A leucine flanked by two aspartates marks a mixed hydrophobic and acidic patch on the target, a Streptomyces acyl-homoserine-lactone synthase. The binder modelled against this patch is a nanobody.

Target sequence: MTSFAAQDCTVLAGRAGDPCLAPALLEDMFRLRYEIFHRRLGWAVDVSNGRERDEFDDLDPAYAIAVHRPSNAVVGCVRLLPTAGPNMLSDVPAFQPALRGRPAPRSPHVWEASRFAIDPRVRHGPAGTPRPHLNPRGFQAVPRALLAAVGDYAADRGVDELVGLSGVTVEAMFHASGIPTTRIGDPPCRIGSVLCTAYSFAVADLVALANRVPHTATSAESIVTDVLAEAPS

Starting nanobody: EVQLVESGGGLVQPGGSLTLSCAASGFTSSSYVDAWYRQAPGKKRELVAAISIVGNTLYMDSVKGRFTISRDNAKNSVYLQMNSLRAEDTAVYYCARFDLDDPDYGSWGQGTLVTVSS

Co-folded model of the target and the binder:
């Protein structure tokens, strides 16, 4: 059985064509997205040849990608799009009910995070450690590292805020990590089988996440199943 | 700074066709996306189609199969071919260019009106 120790994972951030994001790495990210969003979650997403990618991937987004160094396996990802341009929350009609009639953010200083996924084979603690249903200390090491890298990347580019649409349990993980959220629409809205909310959070809080020591008892699979729901257009 | 000028709007019957043009001038980095948005009276501005500098395209479902976005790099121009027009396509159409490395650099045209009416 293959597993990936969280302490052996590092994060790369950039766009296609950057030296740190080689084409093979991006292909492996699309295969992880296929495994998570299509095979495990059963979302109605665009798939081809064991890869999940949509038309927004063709608009040169930024990505943060977690890599298990001993194996070079891609074990986590997130996609970033400026809200000033085309993005899912602003432009996909299926997500509009979550906004509850409020405008989606559209600003050069706000980016959208989507396709947040963690490989469930990542292990965040010693084998045999009991796991609570929720981790009171929030995101575990690999999702923390992904979000911290997103924070650094966005901050370097003058971005103050991120927005996303996710299941309410992912929002709860932000709160447990000490990161407040501002809901764009309230109350949460059911999209498919998932109770979802659209919300924003500060880039500065993600940057600060790197300086916090997480508790290692949380199941990464729980986080993955509540990652942003995206309906086909 | 980039300046964008749209043209080609007008009145057309349902089922008809129009081509919108957007001429870009001024400085842009080597990493950008061009898009067409539209705004019908009383509605929010909505994405129609987008094209990356290397020619990758995105279409919203409401226009897939009917509209085609394209670019002529030699003329620094972007086009929207609109076929099989419907009354719900009536809107002011805006061309936009977004620099993906510098979120402070986004440009919009003035808009061109398309009216689809019998």
């Amino acid at each position: 059985m293959t597993s990936f120790a969280a302490q052996d994972c590092t994060v790369l951030a950039g766009r296609a064509g950057d030296p740190c994001l080689a084409p093979a790495l991006l292909e492996d990210m699309f295969r992880l997205r296929y495994e998570i969003f299509h095979r495990r979650l059963g979302w109605a997403v665009d798939v081809s040849n064991g890869r999940e990618r949509d038309e927004f991937d063709d608009l040169d987004p930024a990505y943060a990608i977690a890599v298990h160094r001993p194996s070079n396996a891609v074990v986590g990802c997130v996609r970033l799009l400026p809200t000033a341009g085309p993005n899912m929350l602003s432009d996909v009609p299926a997500f509009q009910p979550a906004l509850r009639g409020r405008p989606a953010p559209r600003s050069p200083h706000v980016w959208e995070a989507s396709r947040f996924a963690i490989d469930p084979r990542v292990r965040h603690g010693p084998a045999g450690t009991p796991r609570p249903h929720l981790n009171p200390r929030g995101f575990q090491a690999v999702p923390r590292a992904l979000l911290a890298a997103v924070g650094d990347y966005a901050a370097d580019r003058g971005v103050d805020e991120l927005v996303g649409l996710s299941g309410v349990t992912v929002e709860a993980m932000f709160h447990a990590s000490g990161i407040p959220t501002t809901r764009i629409g309230d109350p949460p809205c059911r999209i498919g089988s998932v109770l979802c909310t659209a919300y924003s959070f500060a880039v500065a809080d993600l940057v600060a996440l790197a300086n916090r020591v997480p508790h290692t008892a949380t199941s990464a699979e729980s986080i993955v199943t509540d990652v942003l729901a995206e309906a086909p257009s | 700074e980039v300046q964008l000028v749209e043209s080609g709007g007008g009145l057309v019957q349902p089922g008809g066709s129009l081509t919108l043009s957007c001429a870009a001038s001024g400085f842009t980095s080597s990493s950008y996306v061009d898009a067409w948005y539209r705004q019908a009276p009383g509605k929010k501005r909505e994405l129609v189609a987008a094209i990356s500098i290397v020619g990758n395209t995105l279409y919203m479902d409401s226009v897939k199969g009917r509209f085609t976005i394209s670019r002529d790099n030699a003329k620094n121009s972007v086009y929207l071919q609109m076929n099989s027009l419907r009354a719900e396509d009536t809107a002011v159409y805006y061309c936009a260019r977004f620099d993906l490395d510098d979120p402070d650099y986004g440009s919009w045209g003035q808009g061109t009106l398309v009216t689809v009416s019998s």

All structures here are computed rather than measured, as is every judgment that an edit helps, harms or preserves binding.

The first mutant, P103V in CDR3, is predicted to leave binding about the same. The binder's Pro103 rests against target Pro108, whereas valine meets target His109 and Gly158. Although the binder's Lys44 and Tyr105 also pick up contacts, the exchange appears even, and proline stays.

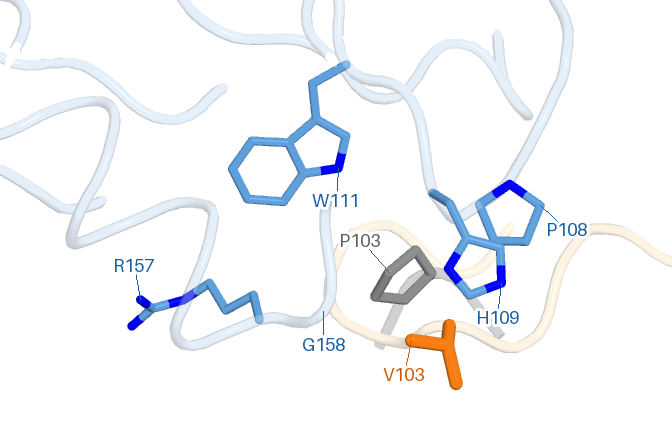
P103V near target Pro108, His109 and Gly158, with the old side chain gray, the new one orange and target residues blue. Throughout, dashed lines are the polar contacts of just the one model drawn; a bond that most other predictions lack is treated as absent in the text.

F98D, also in CDR3, is predicted to impair binding severely. The binder's Phe98 covers the target's Ala84, Gly85 and Pro86, and with aspartate no reliable complex emerges. A small, charged group probably cannot replace a ring on this uncharged loop.

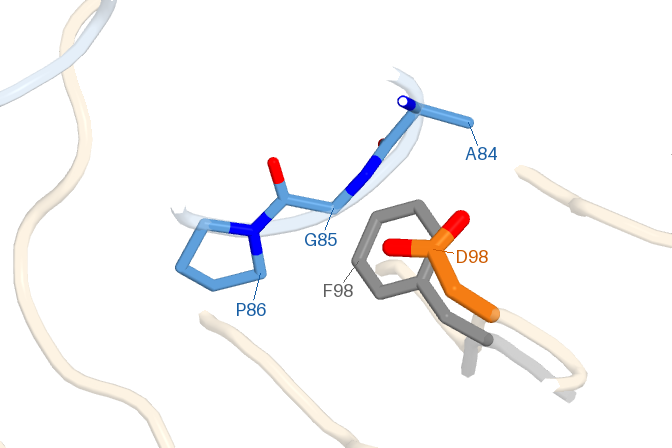
F98D beside target Ala84, Gly85 and Pro86.

In CDR2, S52N is predicted to improve binding and is carried forward. Serine grazes the target's Asp58 and Leu59, and the longer asparagine also brushes target Asp60. Contacts this faint do not clearly explain the gain.

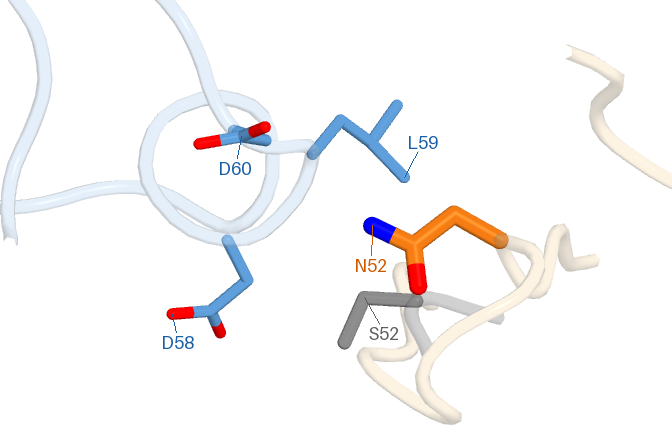
S52N near target Asp58, Leu59 and Asp60.

Combining V33N, T57Y, L58V and L100A is predicted to impair binding greatly. In the best design so far, the binder's Val33 touches target Pro86 and its Leu58 lies against target Glu55, Phe56 and Leu59, while its Thr57 and Leu100 make little contact. The mutant cannot be placed with confidence. Lost hydrophobic packing is a plausible cause, but no single edit can be blamed.

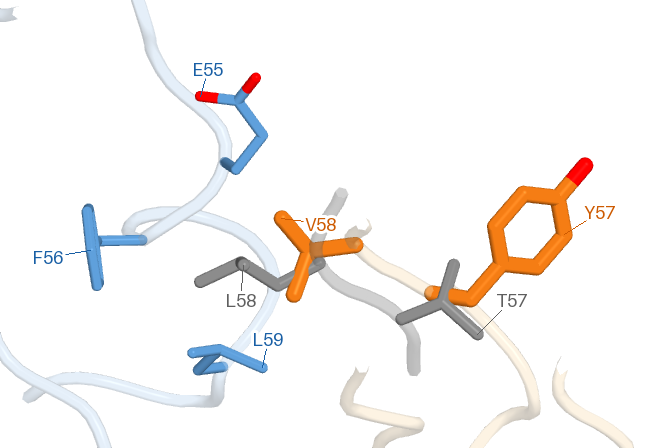
L58V and T57Y with target Glu55, Phe56 and Leu59.

The CDR2 edit N56Y is predicted to impair binding. Both side chains lean on target Asp58, but only asparagine hydrogen-bonds to its backbone. A new bond from the binder's Ser31 to target Asp60 apparently fails to compensate, so asparagine stays.

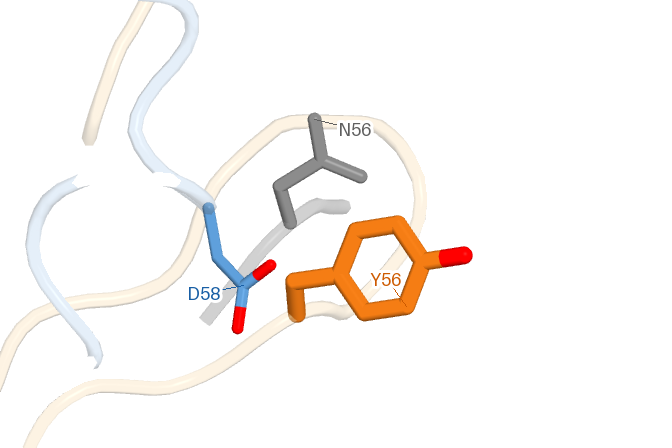
N56Y beside target Asp58.

For L58N, the prediction is sharply impaired binding. The binder's Leu58 joins CDR2 to the target's helical Glu55 and Phe56 and to nearby Leu59. Asparagine is similar in size but yields no convincing complex, suggesting that this spot needs a nonpolar side chain.

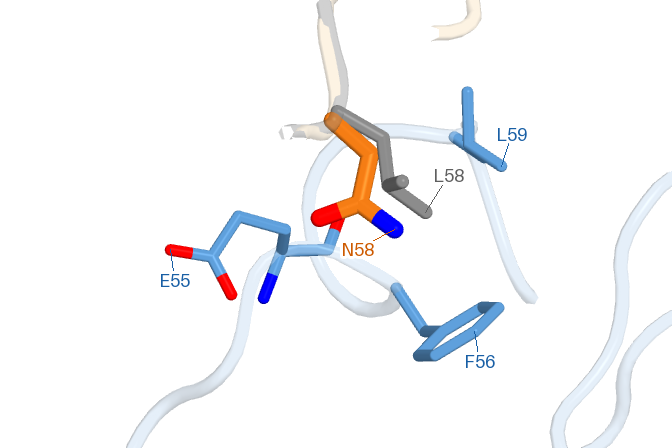
L58N overlaid on the earlier design's pose, with target Glu55, Phe56 and Leu59.

Pairing L58N with D102I is likewise predicted to impair binding severely. The binder's Asp102 in CDR3 only skims target Pro108, and isoleucine there does not restore a dependable fit. The loss of leucine is probably explanation enough.

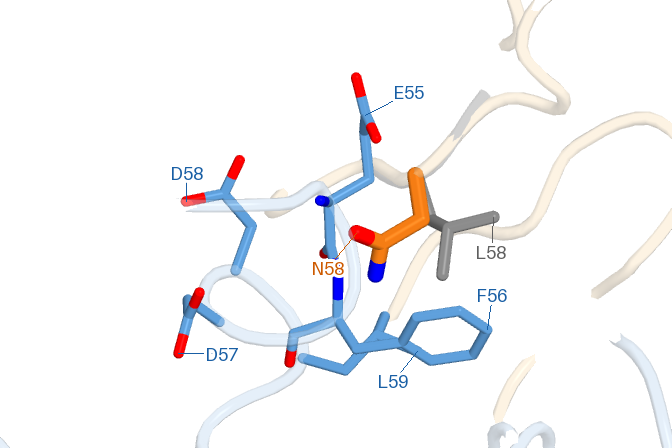
L58N from the double mutant, overlaid on the earlier pose near target Glu55, Phe56 and Leu59.

Y105W in CDR3 is predicted to improve binding and joins S52N in the best design so far. Tyrosine has no lasting contact, whereas tryptophan reaches the target's Ala84, Ser107 and Pro108. Its larger ring seems to bridge two target loops. The binder's Val33 also gains contact with target Leu59.

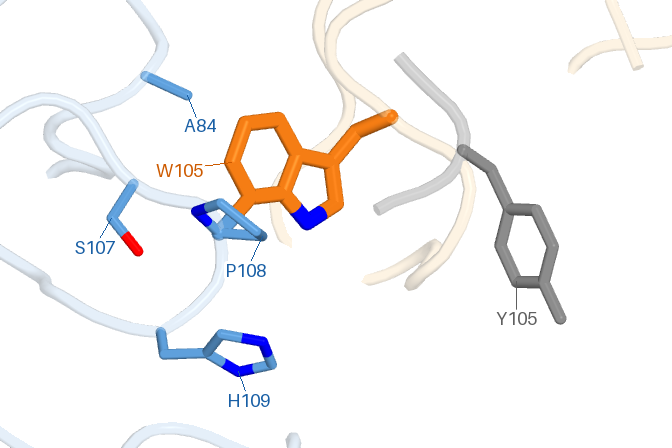
Y105W with target Ala84, Ser107 and Pro108, the old binder overlaid on the new pose.

Predicted binding hardly changes with Y59K in CDR2. Either side chain only grazes target Glu55, so the added positive charge finds no salt bridge despite the nearby acid. Tyrosine is retained.

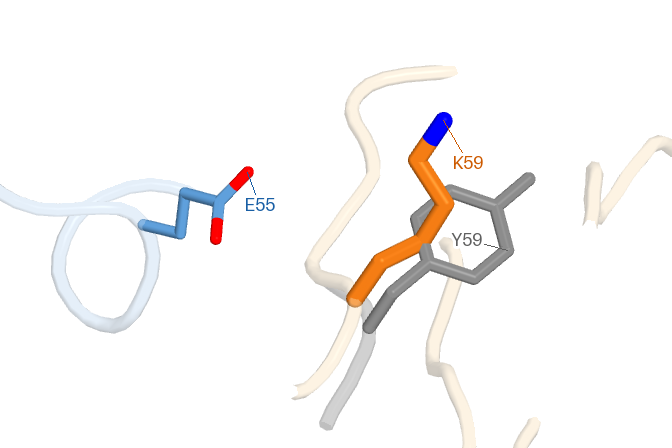
Y59K near target Glu55.

The mutant L58I is predicted to impair binding greatly. Isoleucine still meets the target's Glu55, Phe56 and Leu59, though the binder's Ala50 loses contact with that leucine. So small a difference hardly explains the size of the effect. Branching nearer the backbone may spoil the fit, in which case shape matters here as well as hydrophobicity.

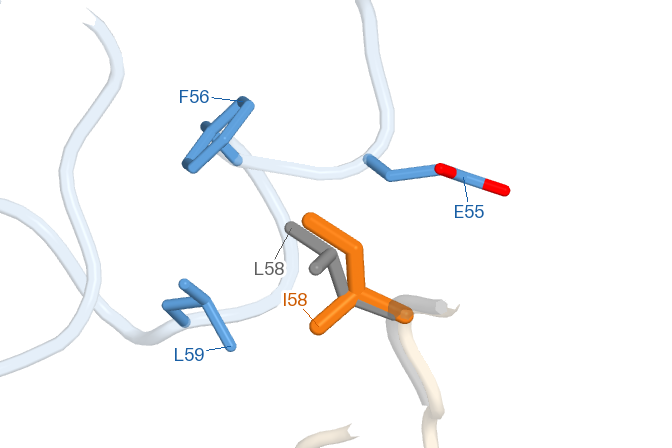
L58I against target Glu55, Phe56 and Leu59.

With L58R, binding is again predicted to be heavily impaired. Leucine's packing gives way to no credible bound arrangement. Arginine could in principle pair with target Glu55, but it is probably too long and polar to settle against target Phe56 and Leu59.

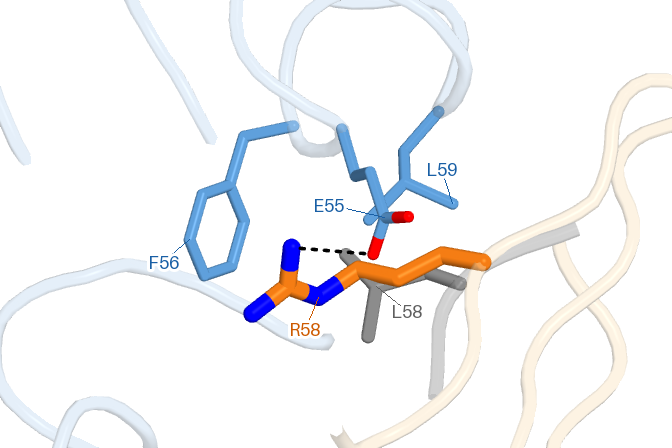
L58R with target Glu55, Phe56 and Leu59.

Together, V33I and I53S are predicted to improve binding, and both are kept. In CDR1, Ile33 preserves valine's contact with target Leu59 and extends to target Pro86, while binder position 53 has no regular partner before or after. The binder's Asn56 regains its bond to the backbone of target Asp58, and its Leu100 leaves target Pro82. Fuller packing by isoleucine is a reasonable explanation, but neither edit is tested alone.

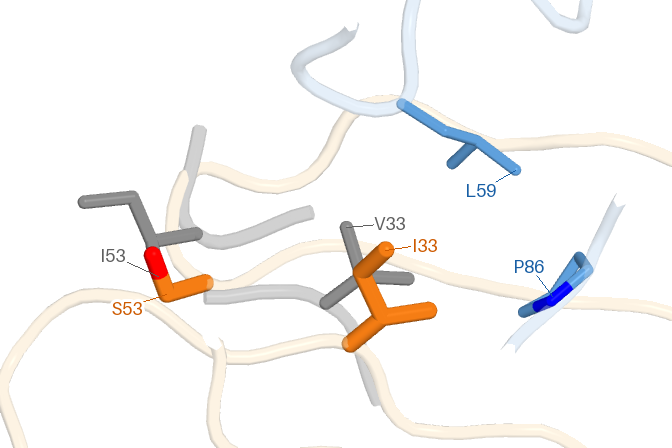
V33I and I53S with target Leu59 and Pro86.

S31N with L100Y is predicted to impair binding, and the pair is dropped. The binder's Asn31 comes within faint reach of target Arg15 and Asp60, while its residue 100 shifts from target Asp60 to Pro82 and Gly85. Framework Met60 gains contact with target Val92, but the binder's Asn56 loses its hydrogen bond, which may outweigh the new packing.

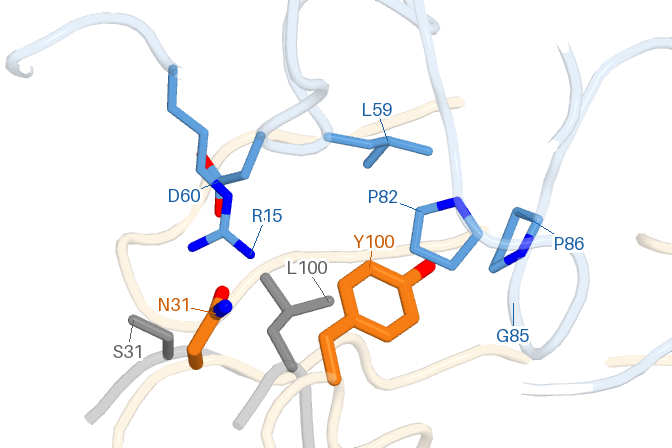
L100Y and S31N near target Arg15, Asp60, Pro82 and Gly85.

P103D is predicted to have little effect on binding and is not adopted. Proline by now only brushes target Pro108, as does aspartate. Taken with the valine mutant, this suggests a tolerant position at the rim of the interface.

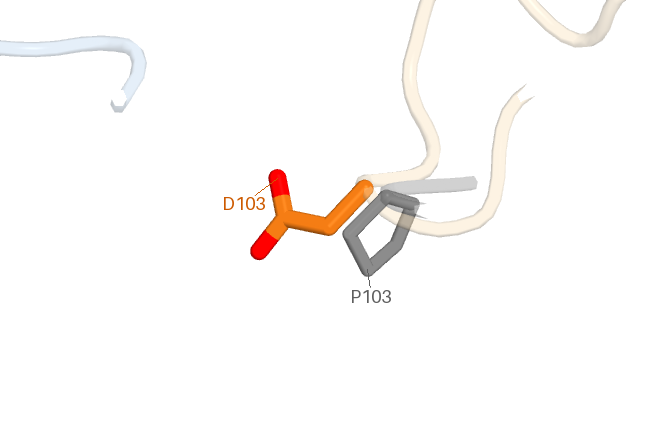
P103D, with no target residue close enough to be drawn.

A mutant carrying S31N, V54K, L100Y and G106L is predicted to improve binding and becomes the best design so far. In CDR2, Lys54 forms a salt bridge with target Asp60 where valine had no stable contact. Binder residue 100 moves from that aspartate to target Pro82, and binder positions 31 and 106 remain unengaged.

Elsewhere, the binder's Tyr37 gains a hydrogen bond to target Asp91 and its Phe98 reaches target Arg106, while its Leu47, Ala50 and Asn52 lose contacts with target Pro86, Leu59 and Asp60, respectively. Since S31N and L100Y are unfavorable as a pair, the gain presumably depends on V54K, G106L or both. The salt bridge is the likeliest cause, though no mutant isolates it.

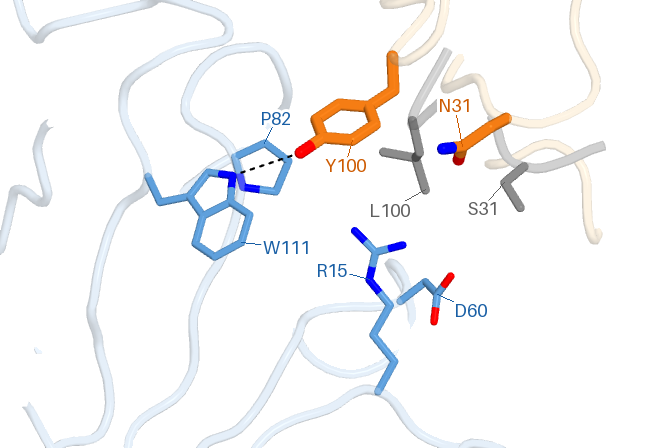
L100Y and S31N with target Arg15, Asp60, Pro82 and Trp111.

The combination of A50F, T57Y, F98H and W105E is predicted to impair binding drastically. The binder's Ala50 and Thr57 scarcely meet the target, but its Phe98 and Trp105 between them cover the target's Ala84 to Pro86 and Arg106 to Pro108. No trustworthy complex is found for the mutant. Making those aromatic positions more polar may be responsible, as may the bulk added in CDR2.

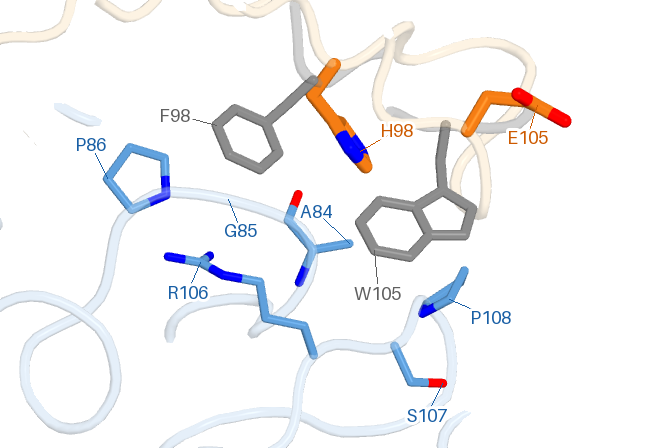
F98H and W105E overlaid on the earlier pose, with target Ala84 to Pro86 and Arg106 to Pro108.

The best design overall carries S31N, V33I, S52N, I53S, V54K, L100Y, Y105W and G106L. It is predicted to bind far better than the starting nanobody, and its interface is modelled with confidence.

Final nanobody: EVQLVESGGGLVQPGGSLTLSCAASGFTSSNYIDAWYRQAPGKKRELVAAINSKGNTLYMDSVKGRFTISRDNAKNSVYLQMNSLRAEDTAVYYCARFDYDDPDWLSWGQGTLVTVSS

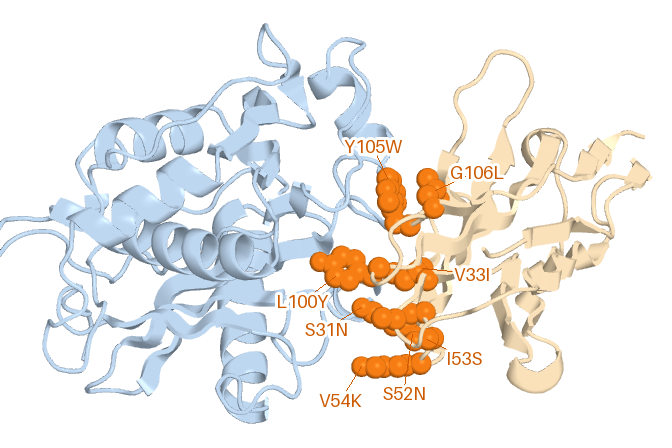
The whole final complex, with the target pale blue, the binder pale orange and side chains that differ from the start as orange spheres.

Against this target, the predictions favor a closely fitted hydrophobic center. They call for leucine at binder position 58 against the target's Glu55, Phe56 and Leu59, and for phenylalanine at 98 and tryptophan at 105 across the target loops bearing Pro86 and Pro108. The binder's Ile33 appears to fill the space between target Leu59 and Pro86.

Around this center, the favored design places polar partners: Asn56 bonds to the backbone of target Asp58, Lys54 and framework Lys64 pair with target Asp60 and Glu55, and framework Tyr37 bonds to target Asp91 and Arg106. Asparagine is preferred to serine at binder position 52, while positions 59 and 103 tolerate the edits tried. The predictions argue against an acid at binder position 98, against trading the hydrogen bond at 56 for bulk, and against replacing Leu58, even with isoleucine.